Designing a minibinder against a Mobiluncus ImmA/IrrE metallo-endopeptidase

The most distinctive residue at this site is a glutamate, set among the leucines and isoleucines of a target helix. It belongs to the HEXXH motif of the target, an ImmA/IrrE family metallo-endopeptidase from Mobiluncus. Every structure and outcome described here comes from computation, and none has been measured.

The target sequence is: MVFLKGSDSRERLTFTLAHELGHIILNHSCSNESYVREEQEANFFASYLLMPDIIARILFSPVSPQDVMGFCGVTASCAWEMCRRINRVYKGKYEIKDYEFRIIEAFFIQENLKAKNRLDLREIS

The starting binder, 67 residues long, is: MKKLISGFPKSQQKSLIEFRKRVKKKRKDASDKDIDYIMEVLVELLKTLSYSEANVVLAFLLELFKN

Predicted starting complex, target first:
Amino acid sequence: MVFLKGSDSRERLTFTLAHELGHIILNHSCSNESYVREEQEANFFASYLLMPDIIARILFSPVSPQDVMGFCGVTASCAWEMCRRINRVYKGKYEIKDYEFRIIEAFFIQENLKAKNRLDLREIS
Amino acid sequence: MKKLISGFPKSQQKSLIEFRKRVKKKRKDASDKDIDYIMEVLVELLKTLSYSEANVVLAFLLELFKN
Repeated sequence: MVFLKGSDSRERLTFTLAHELGHIILNHSCSNESYVREEQEANFFASYLLMPDIIARILFSPVSPQDVMGFCGVTASCAWEMCRRINRVYKGKYEIKDYEFRIIEAFFIQENLKAKNRLDLREIS
Repeated sequence: MKKLISGFPKSQQKSLIEFRKRVKKKRKDASDKDIDYIMEVLVELLKTLSYSEANVVLAFLLELFKN
């Protein structure tokens, strides 16, 4: 079996597109006056969009870089930074926000459908 | 718009159509061209993702633009 490495170009394309979407959604002007702030905001948007912190926290507690790489298909350096943020943010007391509940619901609906399909296959056989 | 999303599963097409409606409602000053560009970038992003990843991204975006 040939192990296919994650393509740096595909992972970079994914992040680049999420970053561009962040600029558009956040209504960035792309002017030189706000460049640093807007780039930082677009980077945070892209990172959160591709792996919402609450999903990572639920699936991998504590979150490790290897878990993030396996689930998200991101680079090791990206996974490392995501893990450091998630473990720091969700350290201690944290109240889940309304939008995080909705993201969790969307994710678990997908997983419930998968579990149901596996159960149905077991019953048939 | 319909040609842009035709390659996606029906459930994801419905989410993309709903997202466009929510963006248009929230960005009343945005032209149809501006909204179309948003959808083009989103579609290209979703093409790089798995089915499950795309569903999570769509769920997040729909919540960001809830009515």

At the start, the binder's third helix lays Tyr37, Ile38, Val41, Glu44, Leu45 and Thr48 along the target helix that carries this glutamate, Glu20. Its fourth helix puts Val56, Val57, Phe60 and Leu61 against a hydrophobic patch formed by target Tyr48, Leu49, Pro52 and Phe107. Each round mutates the best design so far and is compared with it.

Round 1 combines I38M, E40K and Y51F, and comes out ahead in the prediction. In helix 3, Met38 rests on target Ile24 as the isoleucine did, and position 40 has no steady partner before or after. In helix 4, position 51 gives up a glancing contact with target Gln110, while binder Thr48 stops packing against target Thr14. These contacts do not explain the gain, but all three mutations are carried forward.

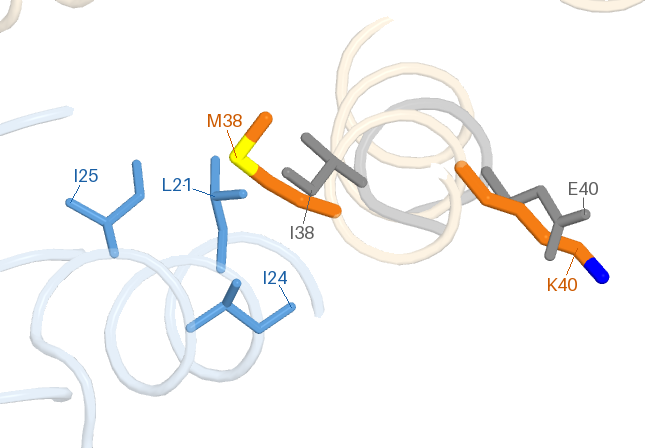
I38M and E40K are shown with target Leu21, Ile24 and Ile25, with old side chains gray, new ones orange and target residues blue. Throughout, dashed lines are the polar contacts of just the one model drawn; the discussion ignores those that don't recur across predictions.

Round 2 tries M38L, L49P and L64D, which are predicted to impair binding severely. Beforehand, binder Met38 meets target Ile24, binder Leu49 meets target Phe3, and binder Leu64 grazes target Ile25 and Phe45. The variant cannot be placed reliably. Proline may strain the loop between helices 3 and 4, or aspartate may suit its nonpolar surroundings poorly. The set is dropped.

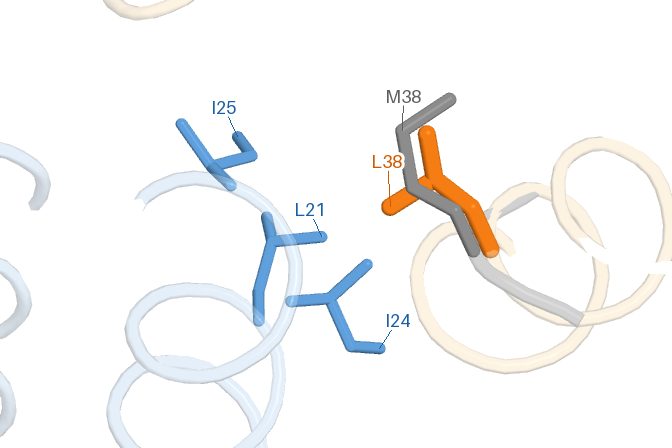
M38L, overlaid on the earlier design's pose, is shown with target Leu21, Ile24 and Ile25.

Round 3 makes S11F and S15M in helix 2, and the pair is expected to help. Neither serine has a lasting target contact, nor does Met15, but Phe11 reaches target Ile109. Binder Ser52 also trades packing against target Gln110 for a hydrogen bond to the backbone of target Phe107. Added hydrophobic contact is a plausible reason, though the two mutations are not separated. Both are kept.

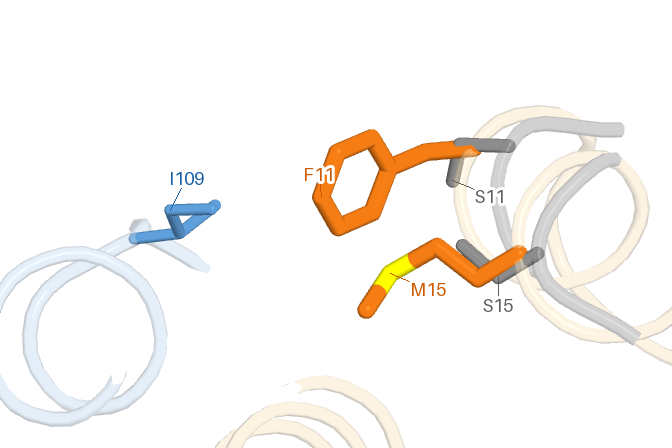
S11F and S15M are shown with target Ile109.

In round 4, F19Y, R27K and L45Q are computed to be strongly unfavorable. In the best design so far, Phe19 brushes target Ile25, the loop residue Arg27 hydrogen-bonds to target Asn27 and the Ile25 backbone, and Leu45 nestles against target Thr14, Leu17 and Ala18. No dependable pose emerges for the variant, which is discarded. A polar amide in the leucine's largely nonpolar seat is one likely cause.

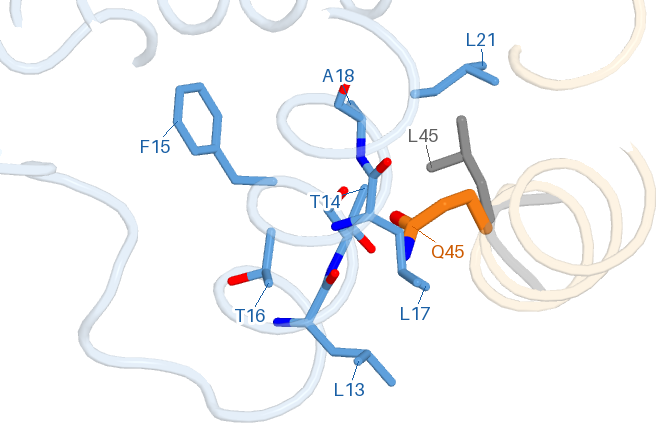
L45Q, overlaid on the earlier design's pose, is shown with target Thr14, Leu17, Ala18 and their neighbors.

Round 5, A59I in helix 4, comes out behind in the prediction. The alanine only skims target Arg102, Ile103 and Ala106, whereas isoleucine packs against the first two, and binder Val56 gains target Ile103. However, binder Phe11 and Phe51 both lose target Ile109, and Phe51 also loses Gln110. The branched side chain may wedge the helix out of position, and Ala59 stays.

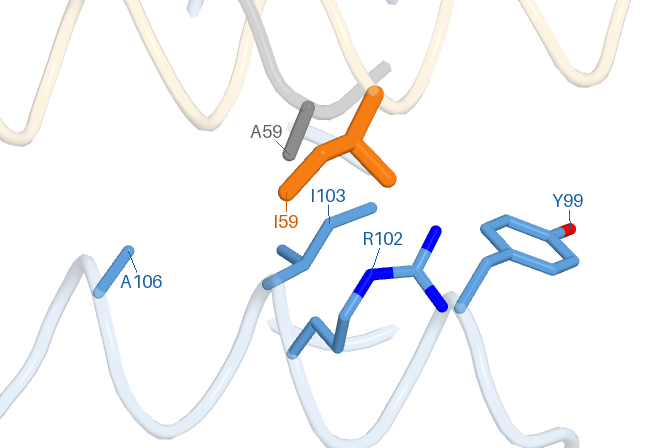
A59I is shown with target Tyr99, Arg102, Ile103 and Ala106.

Round 6 tests V56W, one turn away, and is predicted to be deleterious. Valine touches both target Pro52 and Phe107, while tryptophan keeps only Phe107. Binder Phe51, Ser52 and Asn55 lose their respective contacts with target Ile109, Phe107 and Ala106. The indole is probably too large for this space, and the valine is retained.

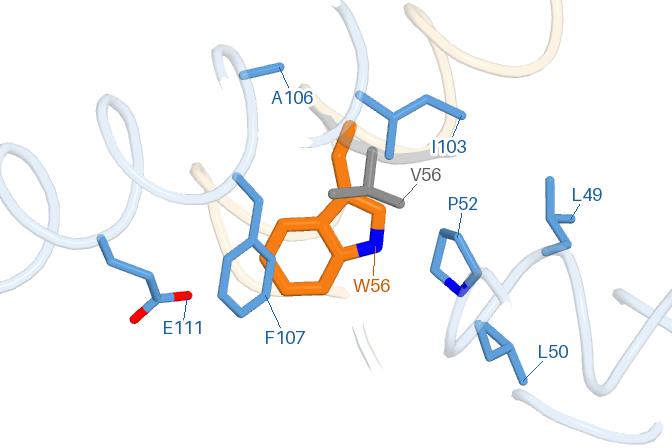
V56W is shown with target Pro52, Ile103, Ala106, Phe107 and nearby residues.

Round 7 introduces F60R, which is expected to hurt. The phenylalanine in helix 4 lies against target Tyr48, Leu49 and Ile103. Arginine still reaches Leu49 and hydrogen-bonds to the Tyr48 backbone, but gives up the other packing. The binder's contacts with target Ile109 and the Phe107 backbone go too. A hydrogen bond seems poor compensation for putting charge in a hydrophobic patch, and the mutation is dropped.

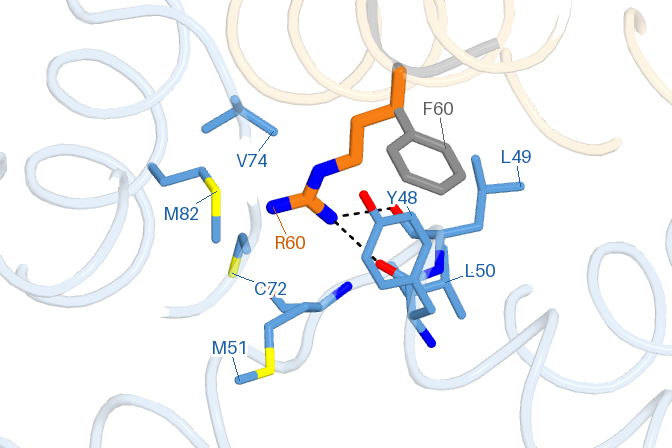
F60R is shown with target Tyr48, Leu49, Leu50 and nearby residues, with the old binder overlaid on the new pose.

With Y37F, L45A and F51I, round 8 falls far behind in the prediction. The mutations remove the hydroxyl that Tyr37 offers target Glu20, shorten the side chain facing target Thr14, Leu17 and Ala18, and replace the ring that now lies along target Ile109, Gln110 and Glu111. The variant has no trustworthy placement, so these losses cannot be weighed separately. None of the three is kept.

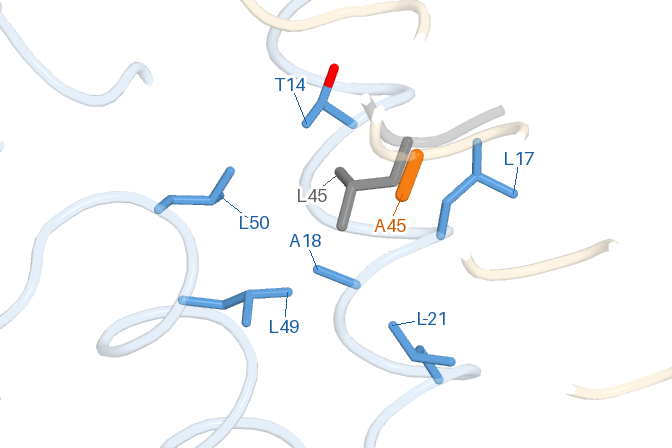
L45A is shown with target Thr14, Leu17, Ala18, Leu21, Leu49 and Leu50.

Round 9 pairs R27D with E44H and is predicted to impair binding greatly. Asp27 loses the arginine's hydrogen bonds and only grazes target Asn27, while His44 leans on target Leu17 as the glutamate did. Binder Ser52 swaps its bond to target Phe107 for packing against Gln110, and binder Ala59 gains target Ile103. The cost could lie in the loop's new negative charge or in the histidine, and both are set aside.

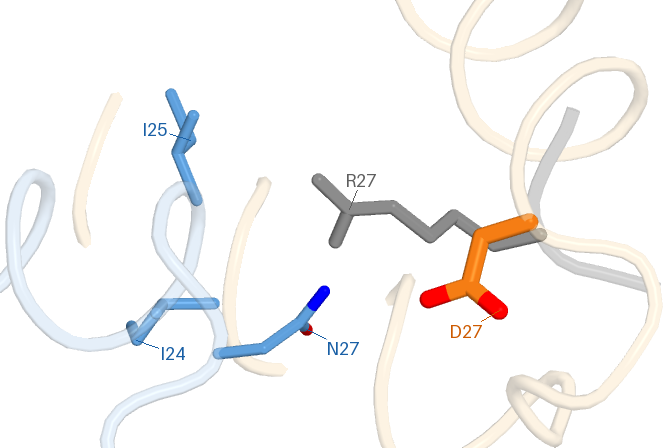
R27D is shown with target Ile24, Ile25 and Asn27.

Round 10 changes both ends of helix 4 with F51L and E63D, and is computed to be unfavorable. Leu51 barely reaches target Gln110, where the ring covered Ile109 through Glu111, and binder Ser52 loses its hydrogen bond. Asp63 keeps the contact with target Tyr99 and the salt bridge to Arg102, but no longer packs against that arginine. Both replacements may simply lack reach, and neither is adopted.

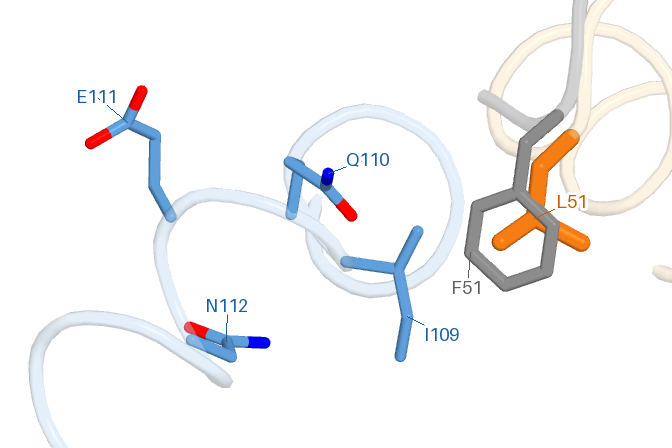
F51L is shown with target Ile109, Gln110, Glu111 and Asn112.

In round 11, L49E and L61F are expected to hurt badly. Binder Glu49 replaces light contacts to target Thr14 and Leu50 with a salt bridge to Arg10. Phe61 touches target Leu21, Ile25 and Phe45 as well as the original partner, target Leu49. Some packing is gained elsewhere, but binder Phe11, Arg27 and Thr48 lose target Ile109, the Ile25 backbone and Leu13, respectively. The contacts do not readily explain so large a drop, though crowding or partly buried charge might. The pair is discarded.

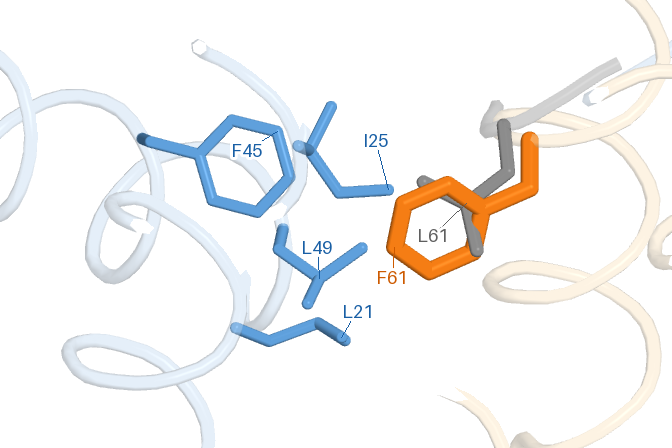
L61F is shown with target Leu21, Ile25, Phe45 and Leu49.

Round 12 brings F11Y, R27V and L45E, and is predicted to be highly deleterious. The original residues contact target Ile109, the stretch around Asn27, and the Thr14, Leu17 and Ala18 patch, in that order. The variant finds no convincing pose and is dropped. Burying a carboxylate in place of Leu45 should be costly, although the other mutations may contribute.

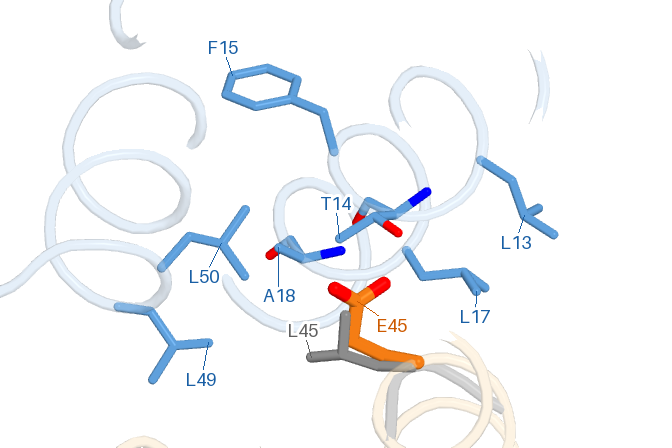
L45E, overlaid on the earlier design's pose, is shown with target Thr14, Leu17, Ala18 and surrounding residues.

Round 13, made of M38R, S50K and L61Q, comes out far behind in the prediction. Arg38 and Gln61 let go of target Ile24 and Leu49, and loop position 50, previously free, only brushes the target around Phe71. The whole binder shifts, and its Leu42 and Phe65 leave target Leu21 and Ile25. Making two hydrophobic contact residues polar probably unseats it. Nothing is carried forward.

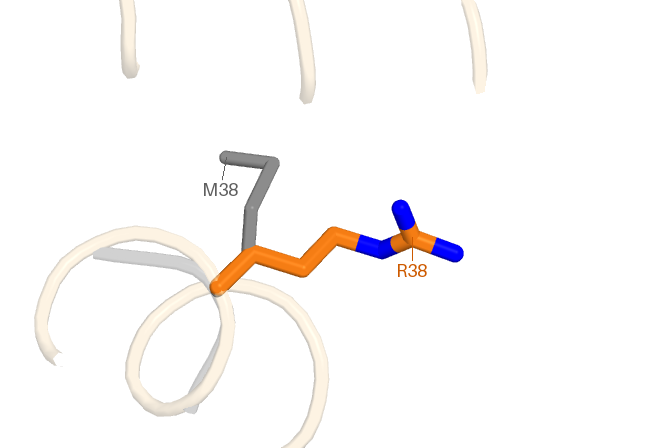
M38R is shown with the old binder overlaid on the new pose and no target residue close enough to draw.

Round 14 tries R27L and Y37A, which together are predicted to be neutral. Leu27 loses the hydrogen bonds to target Ile25 and Asn27, and Ala37 loses both the bond to target Glu20 and the packing against Ile24. Conspicuous as these interactions look, they apparently add little net benefit, perhaps because water can satisfy the same polar groups. The best design so far is unchanged.

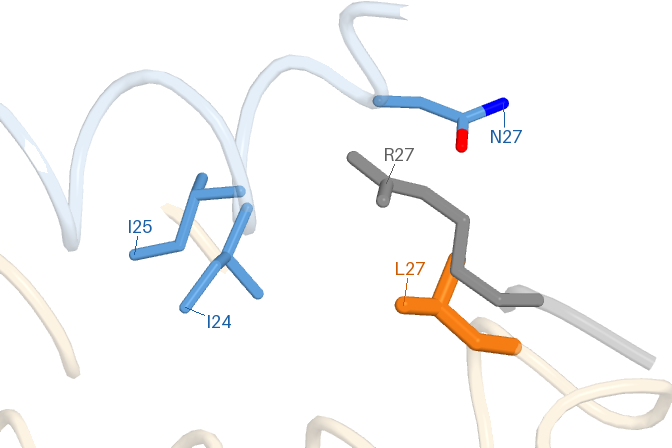
R27L is shown with target Ile24, Ile25 and Asn27.

In round 15, R27K, E44K and F51S are computed to be unfavorable. Lys27 reproduces the arginine's hydrogen bonds, and Lys44 still lies against target Leu17. Ser51 retains only a faint contact with target Gln110, and binder Ser52 loses its bond to target Phe107. Losing the ring fits the result of round 10, but the charge reversal at position 44 could also matter. The set is not kept.

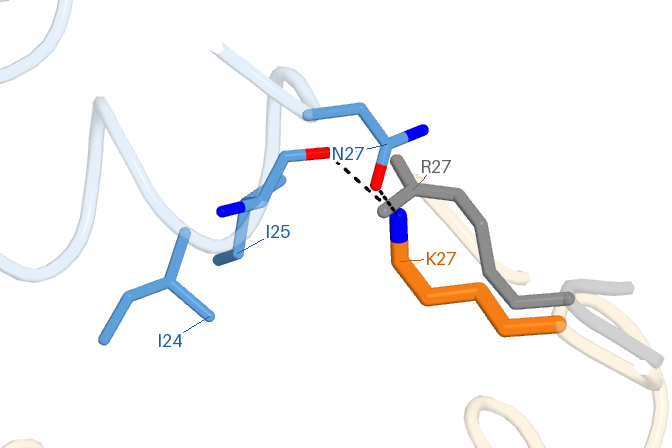
R27K is shown with target Ile24, Ile25 and Asn27.

Round 16 combines L45A, V56Y and F60I, and is expected to hurt severely. It shrinks the side chain facing target Leu17 and Ala18, enlarges the one between target Pro52 and Phe107, and puts a branched residue over target Tyr48 and Leu49. No reliable complex is modelled, and the variant is dropped. Tyrosine may crowd position 56 as tryptophan seemed to, but any of the three could contribute.

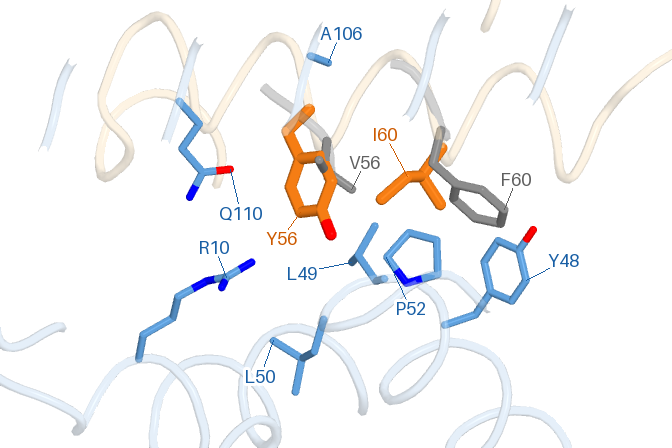
V56Y and F60I are shown with target Tyr48, Leu49, Pro52 and nearby residues.

Round 17 makes the single mutation E53Q in helix 4, and is predicted to improve binding greatly. The glutamate has no steady partner, whereas glutamine hydrogen-bonds to the backbone of target Leu50 and packs against Phe71. Binder Ser52 now packs against target Phe107 and binder Val56 adds target Ile55 and Ile103, although binder Thr48 loses target Leu13. An amide can donate a hydrogen bond and is easier to bury than a carboxylate, which probably lets the helix settle more snugly. Gln53 is kept.

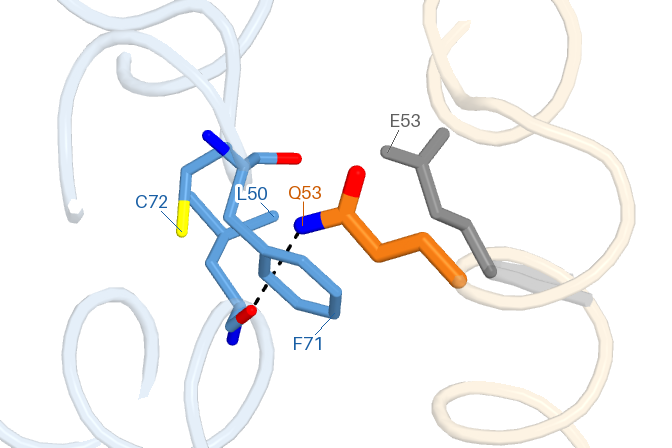
E53Q is shown with target Leu50, Phe71 and Cys72.

Round 18 tests M38F and F60M, and comes out about level in the prediction. Phe38 extends from target Ile24 to Leu21 and Ile25. Met60 keeps target Tyr48, Leu49 and Ile103 while exchanging Tyr99 for Pro52. Both positions seem to accept another large nonpolar residue, though a gain at one could mask a loss at the other. Neither mutation is adopted.

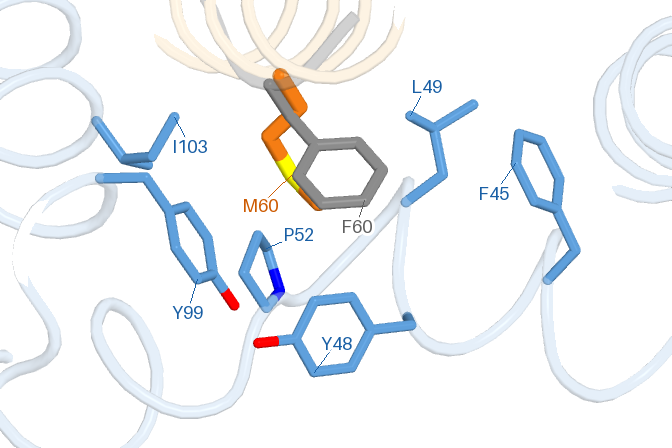
F60M is shown with target Phe45, Tyr48, Leu49, Pro52, Tyr99 and Ile103.

The best design overall is the one from round 17, carrying S11F, S15M, I38M, E40K, Y51F and E53Q. It comes out far ahead of the start in the prediction, with a confidently modelled interface.

Its sequence is: MKKLISGFPKFQQKMLIEFRKRVKKKRKDASDKDIDYMMKVLVELLKTLSFSQANVVLAFLLELFKN

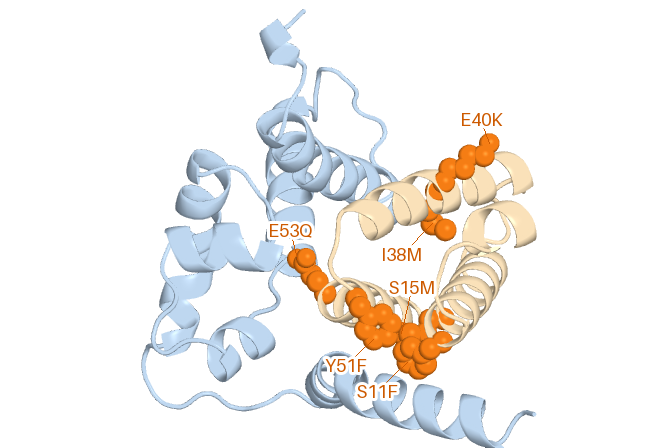
The final complex is shown with the target pale blue, the binder pale orange and the side chains that differ from the start as orange spheres.

The predictions favor a binder that presents a fitted hydrophobic face on two helices. On helix 3, Met38, Val41, Leu42 and Leu45 cover the target from Thr14 to Ile24. Every variant that replaces Leu45 fares far worse, though always alongside other mutations. On helix 4, the preference is for a compact Val56 against target Pro52 and Phe107, a small Ala59, and a large nonpolar residue at 60 over target Tyr48, Leu49 and Ile103. The combined mutations also suggest keeping leucine at 61 and phenylalanines at 11 and 51, beside target Ile109.

The clearest polar preference is for a neutral glutamine at binder position 53, reaching the backbone of target Leu50. The hydrogen bonds from binder Arg27 and Tyr37, including the one to target Glu20, appear dispensable. The predictions argue against extra bulk at 56 and 59, against charged or polar residues at 45, 60 and 61, and against local contacts gained at the expense of the fit elsewhere.